A single phenylalanine stood out among the aliphatic, polar and charged side chains of the site examined here, a largely helical surface on an ANTAR domain-containing protein from Mycolicibacterium. A 71-residue minibinder was varied against this target, with each design built on the best one so far, called the incumbent. All structures and outcomes came from computationally building and evaluating the complexes, and none was measured.

Target sequence: MSIEAGEKNLIEESMSSAYRLAVTEAVREIAEQRAVIEQAKGMLMFIYGIDADAAFDLLRWQSQQHNVKLRLIAEQITKDMAELARTTPLKSRITNDRLLLTAHQRITAVADRQRDGQSKTGT

Starting binder sequence: SKKLMKKFAIDVAKQLEKLGLEDLAEEFLEDFNEYLDDDDDDDDDDAEEFFFDFFFDLSPEQFEKLAEALQ

Design 1 made the change F52→L in the binder's third helix. The original phenylalanine had no assignable contacts, because the starting binder could not be placed reliably on the target. The new design came out far ahead in the prediction and became the incumbent. Binder L52 rested against target I30 and Q33, which suggested that a smaller, more flexible hydrophobic side chain fitted this helical face better than an aromatic ring.

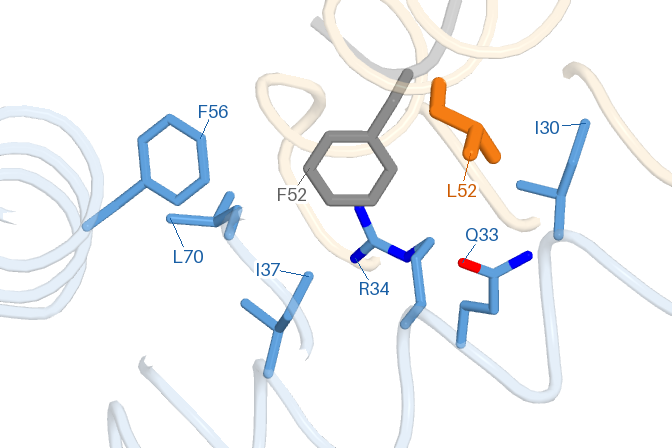
Binder F52→L is shown near target I30, Q33 and I37, with the old side chain in gray, the new one in orange and target residues in blue. Dashes in these pictures mark polar contacts in a single prediction; the description keeps to bonds found in a majority of the models.

Design 2 introduced Q71→F at the binder's C terminus, where the glutamine had only grazed target R20 and T24. The change was predicted to weaken binding greatly. No dependable binding geometry remained, so there were no new contacts to explain the loss, and Q71 was kept.

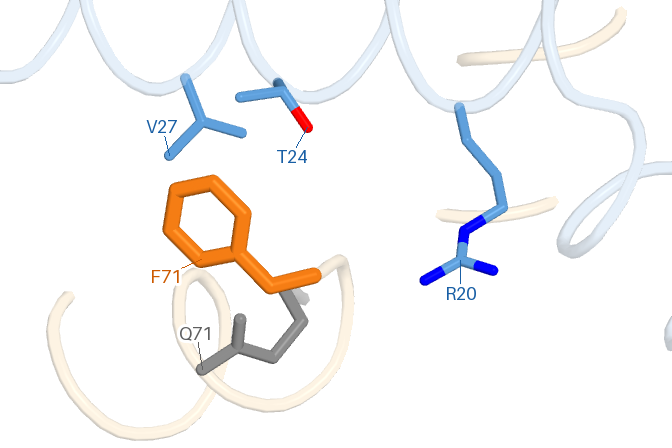
Binder Q71→F is shown beside target R20, T24 and V27.

Design 3 combined E48→N and E49→W in the third helix. Binder E48 had made marginal contact with target Q33, while binder E49 had formed a salt bridge with target K69. The modelled interaction became much weaker, and the binder no longer settled in a defined position. Removing two acidic groups, one of them paired with a target lysine, was a plausible cause, although the bulk of tryptophan could also have contributed. Neither change was kept.

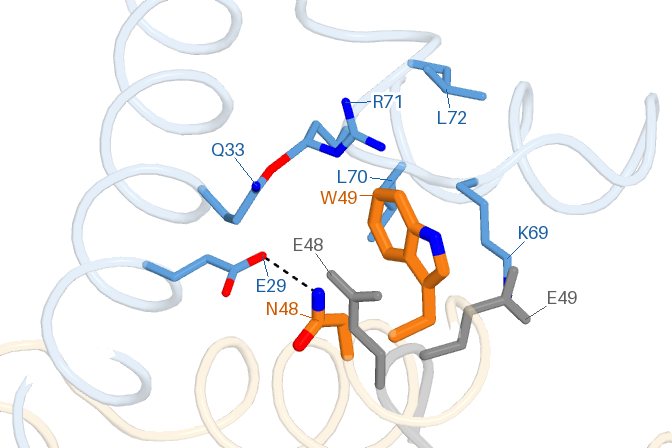
Binder E48→N and E49→W are shown with target Q33, K69 and L70.

Design 4 paired K7→R in the first helix with D57→G in the third. Binder K7 had lain against target Y19, and binder D57 had touched target F56 while forming a salt bridge with target R60. Together the changes were predicted to be helpful, and both entered the incumbent. Binder R7 still met target Y19, whereas G57 only brushed target F56 and made no salt bridge. These contacts did not explain the gain. Glycine may have eased the backbone turn at the end of the helix, but the two changes were not tested apart.

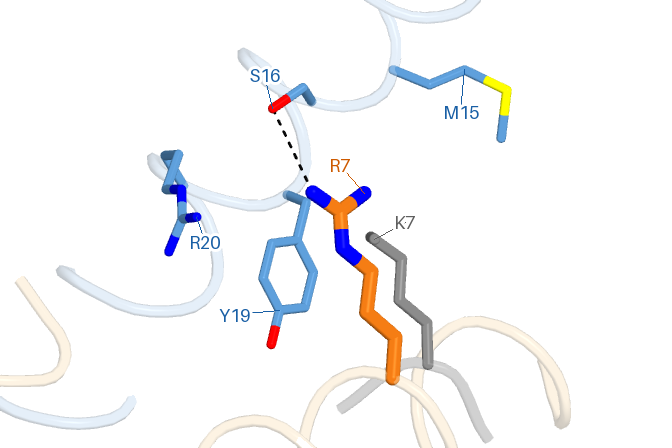
Binder K7→R is shown near target S16, Y19 and R20.

Design 5 added a hydroxyl group through F63→Y in the fourth helix, where the phenylalanine had nestled against target I30, A31 and R34. It came out far behind the incumbent in the prediction, with no reliable placement on the target. Isoleucine, alanine and the aliphatic stem of arginine offer a mostly nonpolar surface, which probably lacked either the room or a hydrogen-bond partner for the hydroxyl.

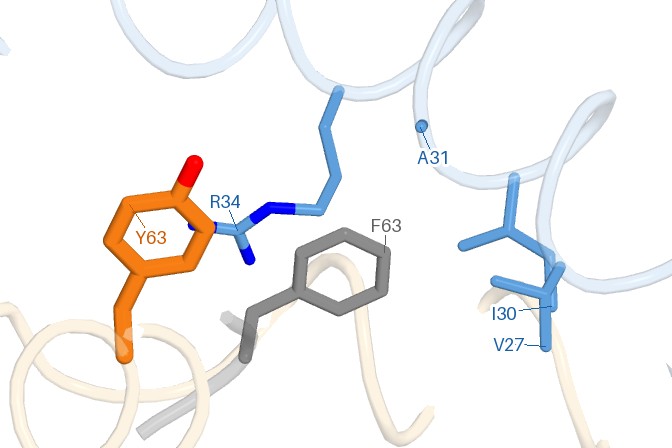
Binder F63→Y is overlaid on the incumbent's pose beside target I30, A31 and R34.

Design 6 carried F56→Y together with Q71→F. Binder F56 had sat among target Q33, R34, I37, F56 and L70, and binder Q71 by then lay against target T24 and V27. The pair was predicted to be very harmful and was discarded. Both new side chains kept those neighbours, and binder Y56 even added a hydrogen bond to target Q33, so the contacts gave no clear reason. Because Q71→F had already fared badly alone, the loss could not be assigned to the tyrosine.

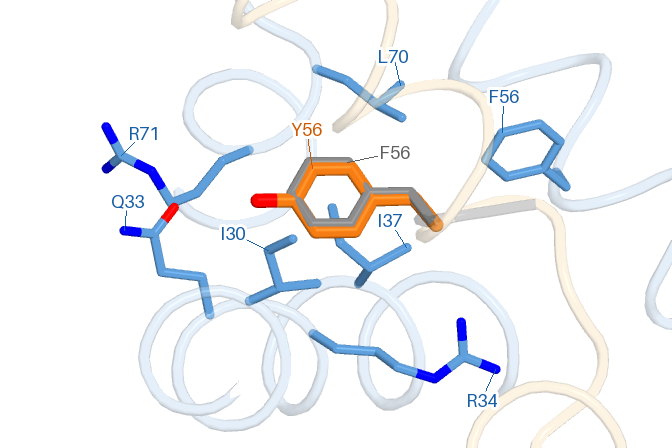
Binder F56→Y is shown among target Q33, R34, I37, F56 and L70.

Design 7 placed two more polar residues in the third helix, through L52→T and F56→H. Binder L52 had contacted target I30, and binder F56 had spanned target Q33, R34, I37, F56 and L70. Predicted binding weakened sharply, leaving the incumbent in place. Binder T52 made no persistent contact with the target, and H56 reached only target F56. The likely cost was lost hydrophobic coverage, although the share due to each change was unknown.

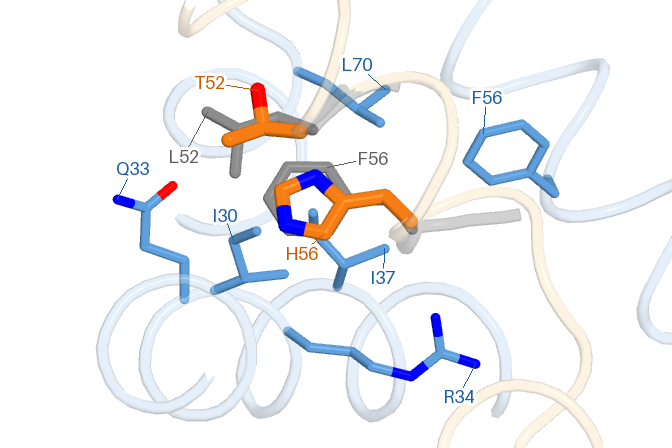
Binder L52→T and F56→H are shown with target I30, I37, F56 and L70.

Design 8 tested F8→M with G57→V. Binder F8 had leaned on target Y19 and V23, with a backbone hydrogen bond to the former, and binder G57 had been just within reach of target F56. This design fell far behind in the prediction and yielded no trustworthy arrangement of the two chains. Methionine may have replaced the flat ring poorly, or β-branched valine may have resisted a backbone shape open to glycine. Both changes were dropped.

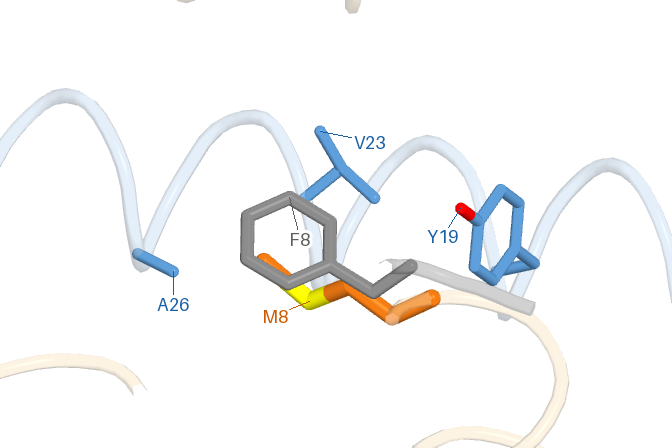
Binder F8→M is shown near target Y19, V23 and A26.

Design 9 made the single change R7→L, at a binder residue that had rested on target Y19. It was predicted to be harmless but offered no clear advantage, so R7 stayed. The leucine also lay against target Y19, while binder D11 lost its packing with that ring. A positive charge thus appeared unnecessary at position 7, where an aliphatic surface against the tyrosine seemed sufficient.

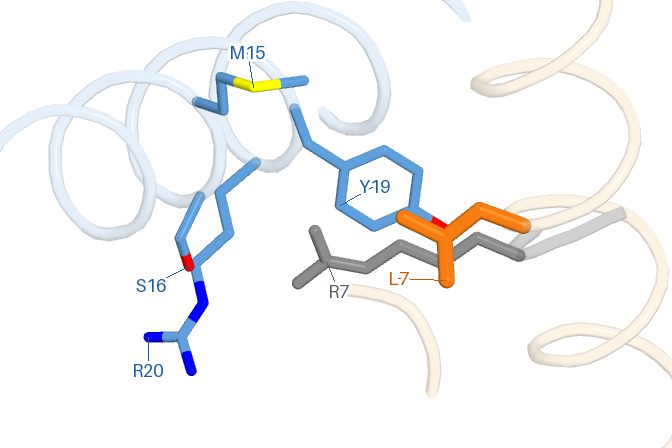
Binder R7→L is shown near target S16, Y19 and R20.

Design 10 joined L52→I to L58→H. Binder L52 had touched target I30, and binder L58, in the loop after the third helix, had made a backbone hydrogen bond to target R34. The combination was predicted to weaken binding severely and was not retained. The binder could no longer be located with confidence. Branching close to the backbone may have spoiled the fit at position 52, or histidine may have shifted the loop away from the target arginine.

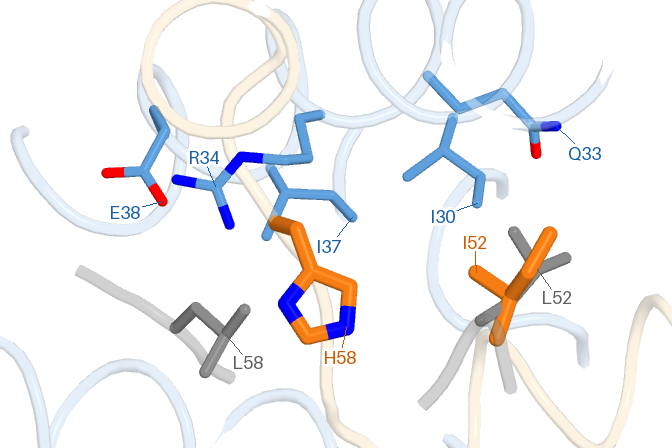
Binder L52→I and L58→H are overlaid on the incumbent's pose near target I30, R34 and E38.

Design 11 combined D53→F and F56→A in the third helix. Binder D53 had only skimmed target F56 and L70, whereas binder F56 had engaged both of them along with target Q33, R34 and I37. The modelled interaction grew stronger, and this design became the incumbent. Binder F53 lay across target R60, Q64 and L70, while the small A56 still met target I37 and F56. Further along the helix, binder D45 gained a salt bridge with target K69, and binder E49 packed against that lysine and hydrogen-bonded to the backbone of target L70. Moving the ring by about one helical turn may have let the helix seat more evenly, but neither change could be credited alone.

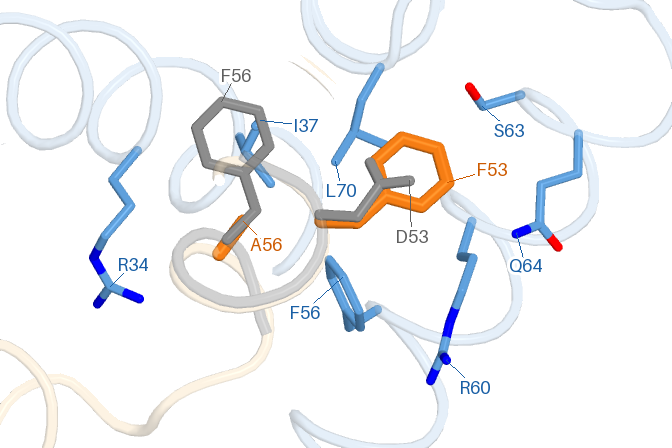
Binder D53→F and F56→A are shown with target I37, F56, R60, Q64 and L70.

Design 12 replaced two aromatic residues, through F8→L and F55→Q. Binder F8 had contacted target V23, and binder F55 had covered target I30 while making a backbone hydrogen bond to target R34. The prediction put this design far behind the incumbent, without a well-defined complex. Placing a polar amide against the target isoleucine was one plausible cause, though an effect of the leucine could not be excluded.

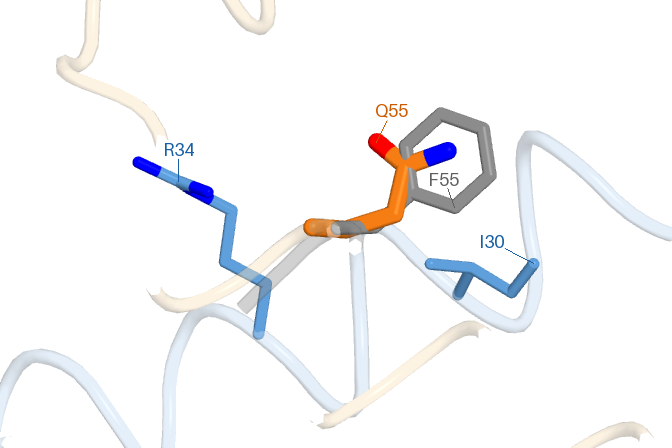
Binder F55→Q is shown beside target I30 and R34.

Design 13 applied F8→N and F55→Y to the same binder residues, whose rings had met target V23 and I30, respectively. These changes were predicted to be harmful and were set aside. Binder Y55 preserved both the packing against target I30 and the backbone hydrogen bond to target R34. Binder N8 formed a backbone hydrogen bond to target Y19 but no longer reached target V23, and binder D11 ceased to pack against the tyrosine. The loss was smaller than in design 12, consistent with a benefit from keeping a ring at position 55, although the two designs also differed at position 8.

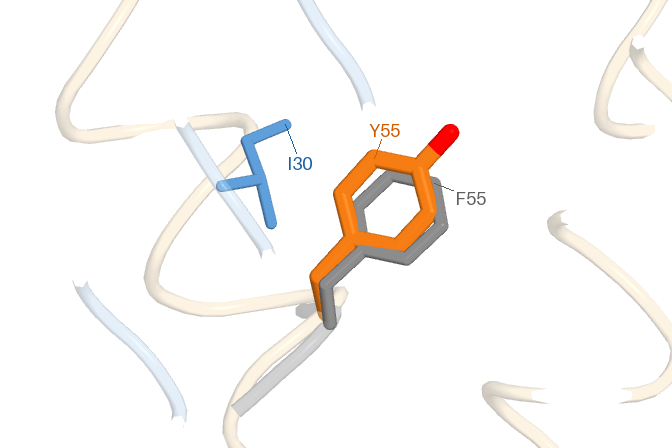
Binder F55→Y is shown beside target I30.

Design 14 introduced F63→Q, replacing the binder ring that had lain against target I30, A31 and R34. The modelled interaction weakened greatly, no credible binding position emerged, and F63 was retained. Since tyrosine had also been strongly disfavoured here, this patch appeared to need a side chain that was both sizeable and wholly nonpolar.

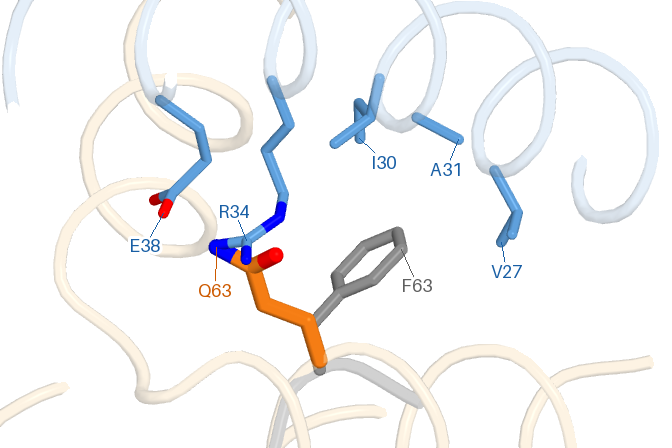
Binder F63→Q is overlaid on the incumbent's pose beside target I30, A31 and R34.

Design 15 made the change P60→S near the start of the fourth helix, where the proline had made glancing contact with target R34 and E38. It came out about level in the prediction, and the incumbent stood. Serine touched the same residues just as lightly. Both proline and serine are common at helix beginnings, and this peripheral position probably contributed little to the interface.

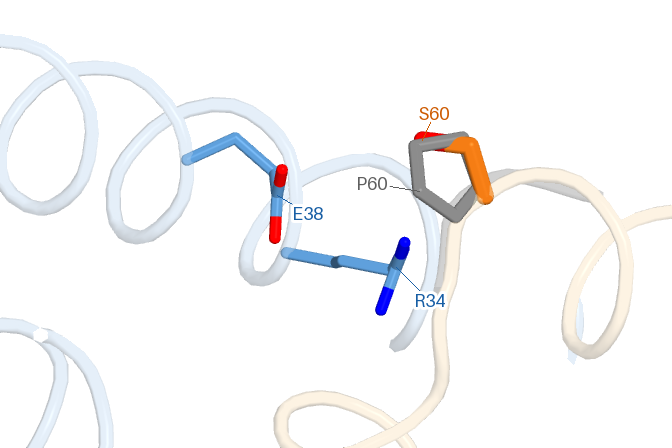
Binder P60→S is shown near target R34 and E38.

Design 16 combined the reversion L52→F with A56→K. Binder L52 had by then been lodged against target Q33, I37 and L70, and binder A56 against target I37 and F56. The pair was predicted to weaken binding by a wide margin and was rejected. Binder F52 contacted target Q33, R34 and I37 but not L70, and binder K56 touched only target F56. Binder E49 lost its contacts with target K69 and L70, and binder F53 lost target Q64. New backbone hydrogen bonds from binder R7 and F8 to target Y19, and a hydrogen bond from binder E48 to target Q33, did not compensate. The larger side chains may have displaced the third helix, and the lysine also brought positive charge toward an already basic surface.

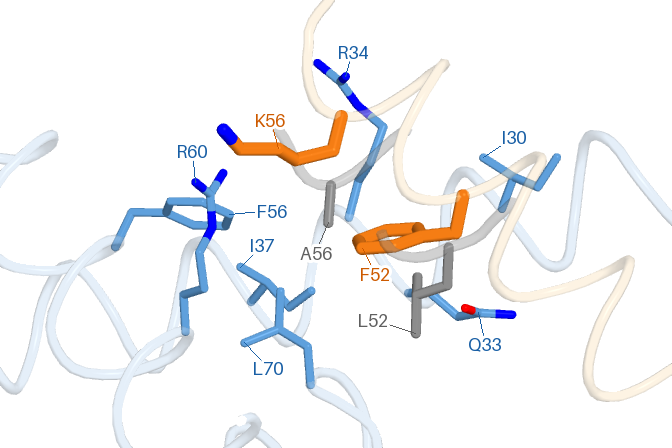
Binder L52→F and A56→K are shown among target Q33, R34, I37, F56 and L70.

The best design overall was design 11, which carried K7→R, F52→L, D53→F, F56→A and D57→G. It came out far ahead of the starting binder in the prediction, and its interface was modelled with confidence.

Final binder sequence: SKKLMKRFAIDVAKQLEKLGLEDLAEEFLEDFNEYLDDDDDDDDDDAEEFFLFFFAGLSPEQFEKLAEALQ

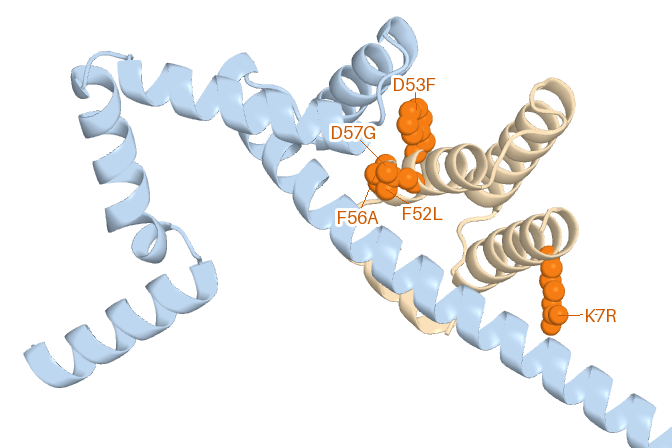
The whole final complex is shown with the target in pale blue, the binder in pale orange and the side chains that differ from the start as orange spheres.

Taken together, the predictions favoured a hydrophobic binder face with carefully sized side chains, centred on the third helix. Leucine at position 52 suited target Q33, I37 and L70, while phenylalanine at 53 and alanine at 56 were favoured as a pair over target I37, F56, R60, Q64 and L70. Binder F55 and F63 covered target I30, with the clearest evidence for a nonpolar ring at 63. Around this core, acidic binder D45 and E49 engaged target K69, and binder positions 55 and 58 made backbone hydrogen bonds to target R34. In the first helix, F8 met target V23, and position 7 accepted either arginine or leucine against target Y19. Glycine at binder position 57 was favoured jointly with R7, and position 60 tolerated proline or serine.

The predictions argued most directly against phenylalanine at binder positions 52 and 71 and against tyrosine or glutamine at 63. On the weaker evidence of paired changes, they also disfavoured making 52 and 56 both more polar or both bulkier, removing the acidic pair at 48 and 49, and replacing the phenylalanines at 8 and 55.